The target is cell division control protein 53 from Saccharomyces cerevisiae.

Target sequence: GSNKRLTEDERIEKELNTERQIFLEACIVRIMKAKRNLPHTTLVNECIAQSHQRFNAKVSMVKRAIDSLIQKGYLQRGDDGESYAYLA

Starting nanobody, numbered sequentially along the chain: QVQLVESGGGLVQAGGSLTLSCVASGRTSSIFQMGWFRQAPGKEREFVAAIVPGSDFTNYADSVKGRFTISRDDAKNTVYLQMNSLKPEETAVYYCAALKFPYYVVKPEQVDYWGQGTQVTVSS

Every structure and every effect on binding described here is computed rather than measured.

The first round makes p.Phe57Tyr in the binder's CDR2, where the phenylalanine rests against target Ile22. The variant is predicted to fall far short of the parent sequence, the best design so far, and is set aside. The model cannot place it reliably on the target, so the contacts do not tell us why an added hydroxyl costs so much.

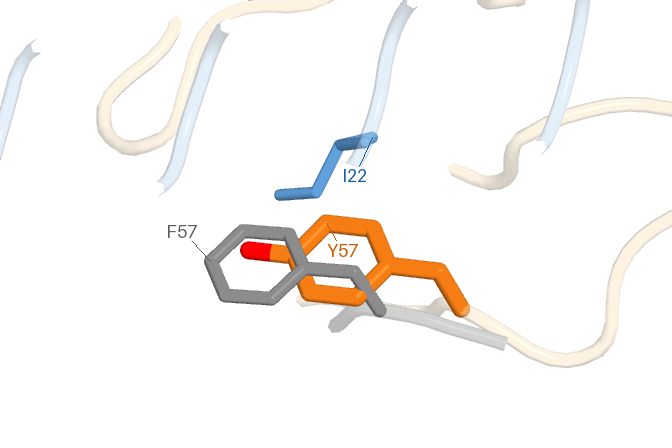
The p.Phe57Tyr replacement beside target Ile22, with the old side chain gray, the new one orange and the target blue. Throughout, dashed lines are the polar contacts of just the one model drawn; the discussion ignores those that don't recur across predictions.

Next comes p.Gly54Lys, at a CDR2 glycine that only grazes target Glu25, Val29 and Leu69. Predicted affinity drops sharply relative to the parent sequence. No dependable pose emerges; a long, charged side chain may not fit here, or the loop may need the backbone freedom of glycine.

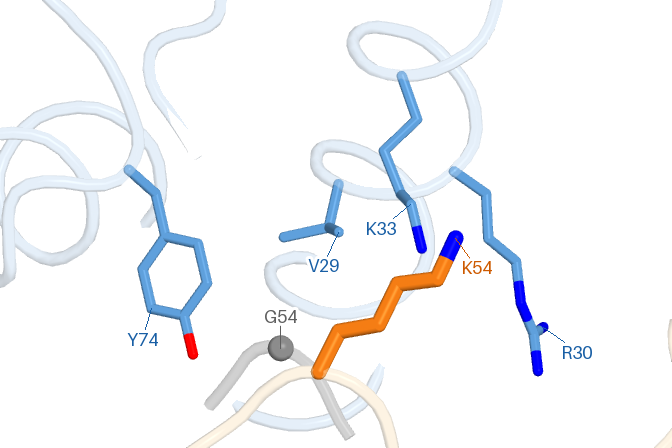
The p.Gly54Lys variant laid onto the parent pose, with target Val29, Arg30, Lys33 and Tyr74.

In CDR3, p.Phe101Val and p.Tyr104Lys arrive together. Phe101 lies against target Glu19, Phe23, Arg54 and Phe55, while Tyr104 covers target Glu15, Thr18 and Glu19 and has a backbone hydrogen bond to Glu19. The modelled interface looks far worse than that of the parent sequence. The binding geometry becomes uncertain, and the loss of either ring could be responsible.

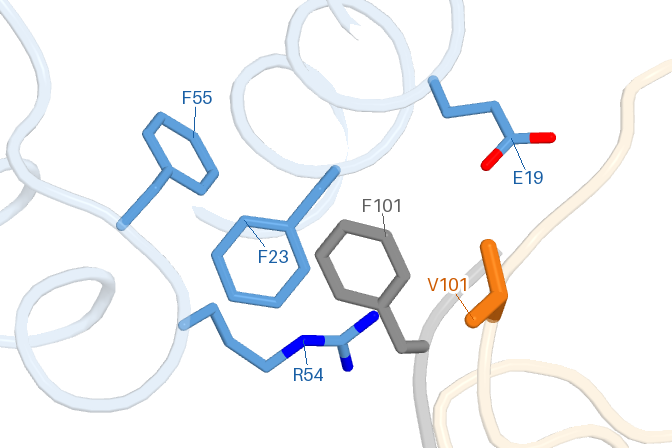
The p.Phe101Val replacement among target Glu19, Phe23, Arg54 and Phe55.

With p.Tyr104Asn, only the tyrosine lying along target Glu15, Thr18 and Glu19 changes. This variant is predicted to underperform the parent sequence by a wide margin. Its contacts cannot be read with confidence, but a small polar amide is plausibly a poor cover for the carbon-rich parts of those helical side chains.

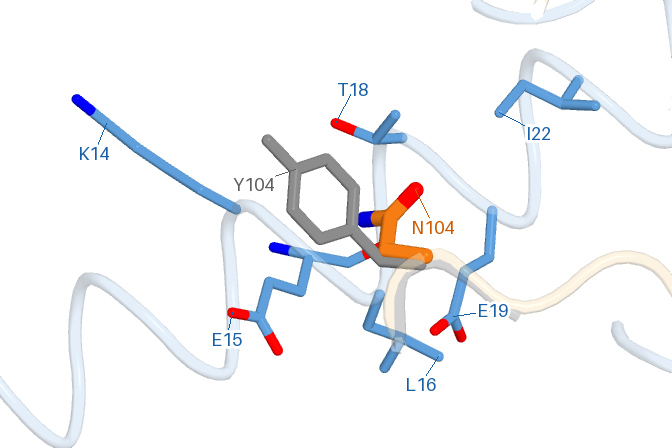
The p.Tyr104Asn variant superposed on the parent pose, near target Glu15, Thr18, Glu19 and Ile22.

Another round pairs p.Lys100Arg with p.Tyr104Phe. Binder Lys100 has a backbone hydrogen bond to target Arg54, and Tyr104 sits on the helix around target Glu19. Computed affinity falls steeply from that of the parent sequence. Both replacements are conservative, yet the complex is no longer well defined, and we cannot separate the added guanidinium from the missing hydroxyl.

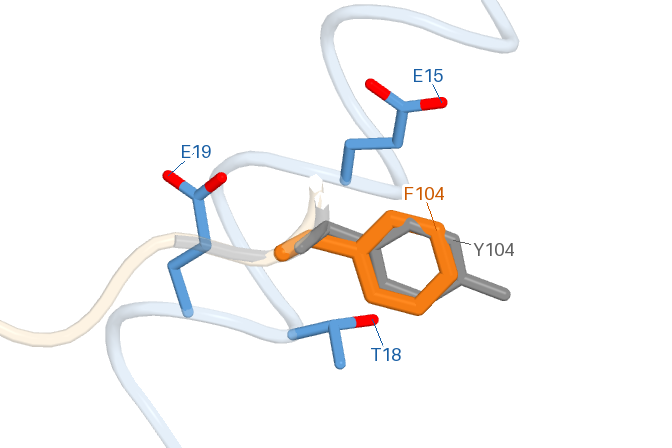
The p.Tyr104Phe replacement, overlaid on the parent pose, with target Glu15, Thr18 and Glu19.

Combining p.Phe57Tyr with p.Lys100Arg alters the binder residues that meet target Ile22 and Arg54, respectively. The predicted interface comes out much poorer than that of the parent sequence. Tyr57 still touches Ile22 and Arg100 keeps the backbone bond to Arg54, so the contacts leave the loss unexplained.

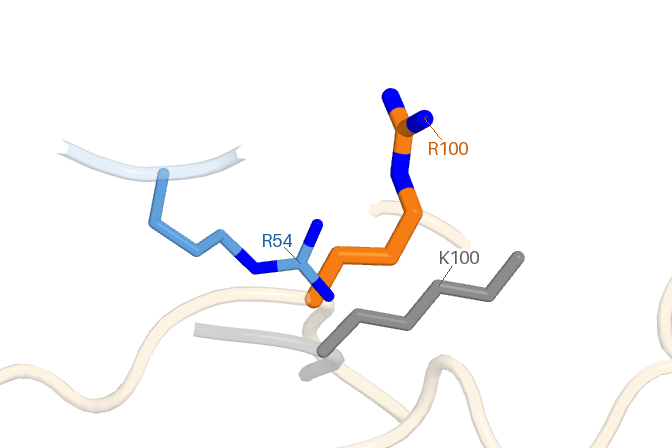
The p.Lys100Arg replacement next to target Arg54.

Back in CDR2, p.Asp56Gly removes an aspartate that leans on target Tyr74 and hydrogen bonds to it. In the prediction, the variant trails the parent sequence badly. It finds no settled position, perhaps because glycine both gives up the side-chain contact and loosens the loop.

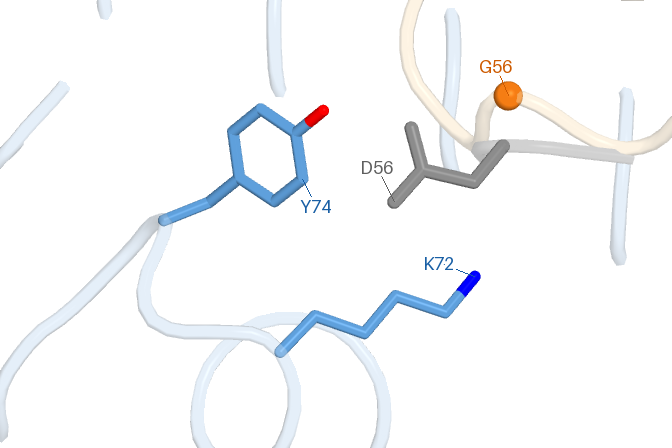
The p.Asp56Gly variant laid onto the parent pose, with target Lys72 and Tyr74.

The replacements p.Pro102Ala and p.Tyr104Glu change a CDR3 proline seated on target Ile22 and Phe23 and the tyrosine over target Glu15, Thr18 and Glu19. Expected affinity decreases greatly against the parent sequence. There is no trustworthy pose to inspect. A carboxylate near two target glutamates could be repelled, and alanine lacks the rigidity of proline, but either could dominate.

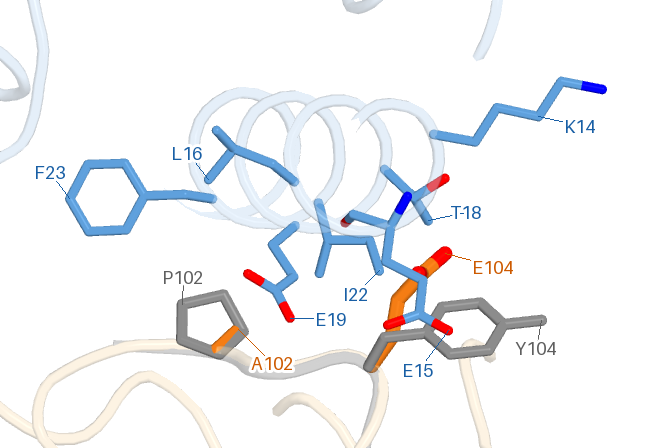
The p.Pro102Ala and p.Tyr104Glu replacements on the parent pose, with target Glu15, Thr18, Glu19, Ile22 and Phe23.

On its own, p.Pro102Gln replaces that same proline over target Ile22 and Phe23. The computed interface appears far weaker than that of the parent sequence. The placement is again unreliable; I suspect this hydrophobic patch suits a compact ring that also holds the loop in shape.

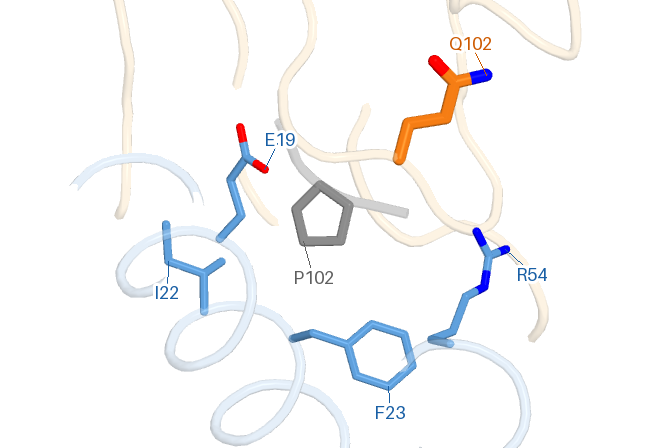
The p.Pro102Gln variant superposed on the parent pose, with target Glu19, Ile22, Phe23 and Arg54.

The following round brings p.Pro53Leu and p.Ser55Asp into CDR2. Pro53 just brushes target Ala26, and Ser55 makes glancing contact with target Ile22, Glu25 and Lys72. The pair is predicted to perform far below the parent sequence. No clear binding mode results. Losing the proline may reshape the loop, or the aspartate may sit uncomfortably near target Glu25.

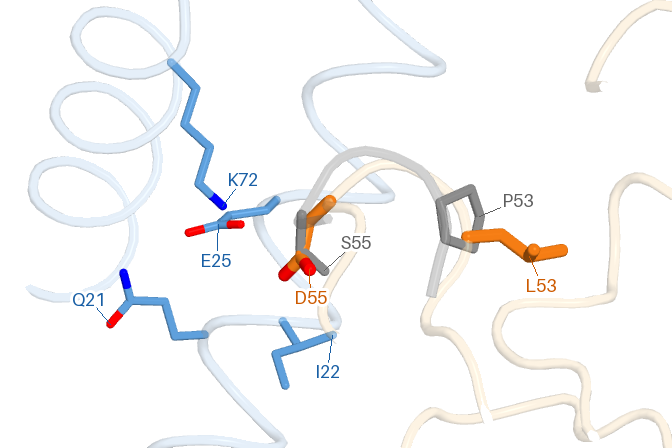
The p.Pro53Leu and p.Ser55Asp replacements on the parent pose, with target Gln21, Ile22, Glu25 and Lys72.

Now p.Phe57Tyr is joined by p.Tyr104Val, changing the ring on target Ile22 and the ring along target Glu15, Thr18 and Glu19. Predicted affinity increases, and this design becomes the parent sequence. Tyr57 and Val104 keep the same partners, including the backbone bond to target Glu19. Since p.Phe57Tyr alone fares poorly, valine makes the difference in this background, although it is not tested with Phe57. A compact nonpolar branch may fit the helix better, but the unchanged contacts do not establish that.

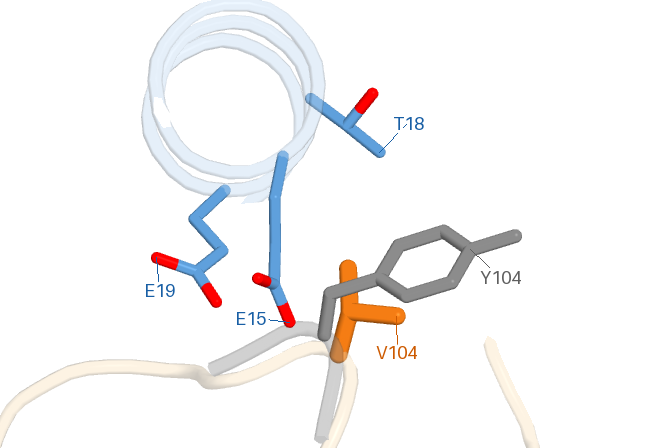
The p.Tyr104Val replacement against target Glu15, Thr18 and Glu19.

On this background come p.Ser55Gly and p.Val104Thr. Ser55 now only skims target Tyr74, while Val104 holds its place on target Glu15, Thr18 and Glu19. The modelled interface looks much worse than that of the parent sequence. The binder's position becomes doubtful. Threonine puts a hydroxyl where valine has a methyl, which could spoil nonpolar packing, but a more flexible CDR2 could equally be the cause.

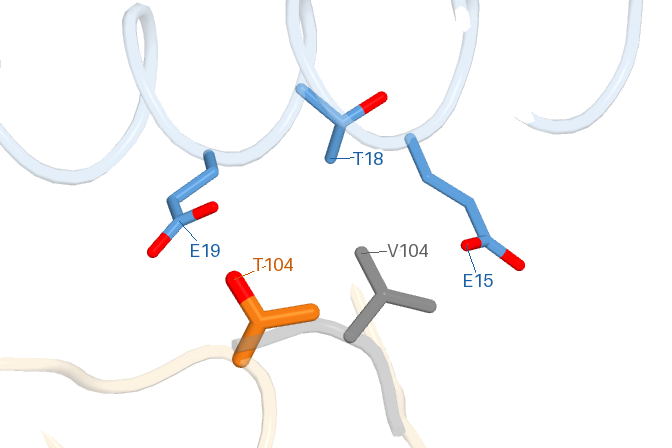
The p.Val104Thr replacement with target Glu15, Thr18 and Glu19.

The pair p.Val52Tyr and p.Val105Asn changes a CDR2 valine resting on target Ile22 and a CDR3 valine at the fringe of target Glu15 and Glu19. The variant is predicted to lag far behind the parent sequence. The model offers no firm arrangement; tyrosine may crowd Ile22, though the asparagine's share is unknown.

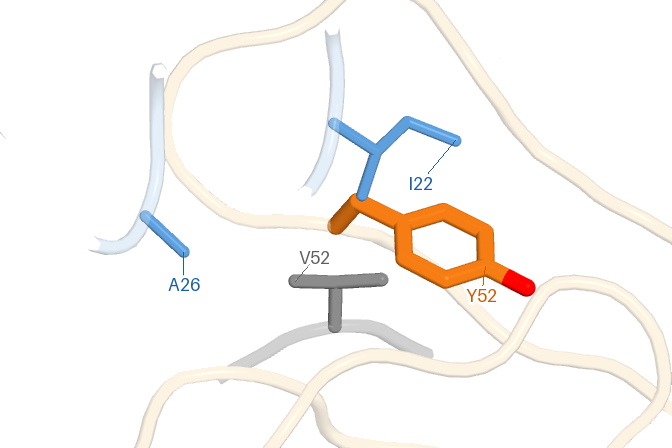
The p.Val52Tyr replacement near target Ile22 and Ala26.

With p.Ser55Met, the serine that scarcely reaches target Tyr74 becomes longer and nonpolar. Computed affinity rises over that of the parent sequence, and Met55 is carried forward with Tyr57 and Val104. The methionine lies against target Glu25 and Ala26, probably burying helix surface that serine leaves open. Elsewhere, the hydrogen bond from binder Asp56 to target Tyr74 gives way to a backbone one, and binder Phe101 trades target Phe55 for Arg20, so some of the gain may come from a small resettling of the interface.

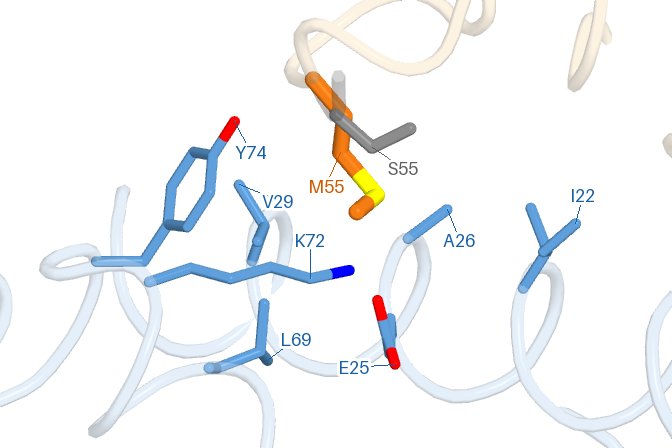
The p.Ser55Met replacement among target Ile22, Glu25, Ala26, Val29, Leu69, Lys72 and Tyr74.

Then p.Phe101Leu replaces the ring nestled among target Glu19, Arg20, Phe23 and Arg54. The predicted interface is worse than that of the parent sequence, which stays in place. Leucine keeps Phe23 and Arg54 but loses Glu19 and Arg20, suggesting that this site needs the breadth of a ring as well as hydrophobicity.

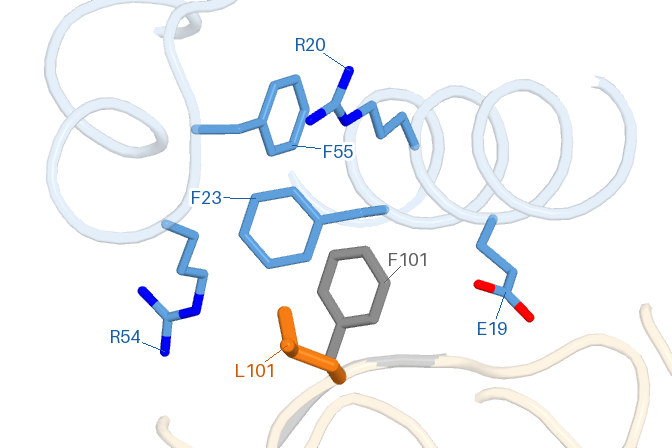
The p.Phe101Leu replacement with target Glu19, Arg20, Phe23, Arg54 and Phe55.

At the neighbouring position, p.Pro102Phe exchanges the proline on target Ile22 and Phe23 for an aromatic residue. It is predicted to underperform the parent sequence severely. Phe102 touches target Glu19 and Ile22 but no longer Phe23, while binder Phe101 loses target Glu19 and Arg20 and regains Phe55. The larger side chain seems to dislodge its neighbour.

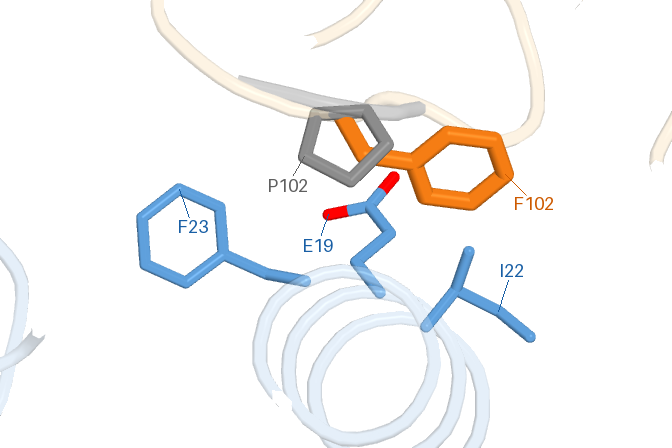
The p.Pro102Phe replacement beside target Glu19, Ile22 and Phe23.

The best design overall carries p.Ser55Met, p.Phe57Tyr and p.Tyr104Val. Its interface is modelled with confidence, and it is predicted to bind far better than the starting nanobody.

Final sequence: QVQLVESGGGLVQAGGSLTLSCVASGRTSSIFQMGWFRQAPGKEREFVAAIVPGMDYTNYADSVKGRFTISRDDAKNTVYLQMNSLKPEETAVYYCAALKFPYVVVKPEQVDYWGQGTQVTVSS

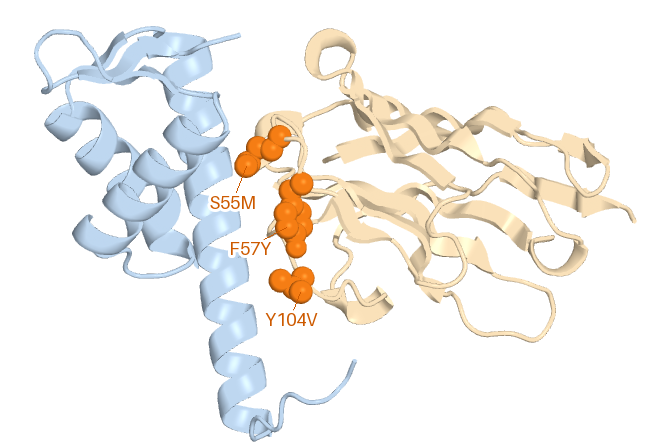
The whole final complex, with the target pale blue, the binder pale orange and the side chains that differ from the start as orange spheres.

The predictions favor a binder that covers the target helix from Thr18 to Arg30 with closely fitted, largely nonpolar side chains. In CDR3, that means a broad aromatic at 101 against target Phe23 and Arg54, proline at 102 over target Ile22 and Phe23, and valine at 104 on target Thr18 and Glu19. In CDR2, they favor methionine at 55 reaching target Glu25 and Ala26, glycine at 54, and aspartate at 56 beside target Tyr74. An aromatic at 57 meets target Ile22, with tyrosine favored only in the company of Val104.

Other contacts in the final model go untested. Binder Phe32 lies on target Phe23, Ala26, Cys27 and Arg30, binder Ser29 and Ile31 make backbone hydrogen bonds to that arginine, binder Tyr103 touches target Glu19, and framework Asp74 forms a salt bridge with target Lys33.

The predictions argue against shrinking binder position 101, enlarging 102, putting lysine at 54 or stripping the side chain from 56. They also lean against polar or charged residues at 104, despite the nearby target glutamates, although only asparagine is tested there alone.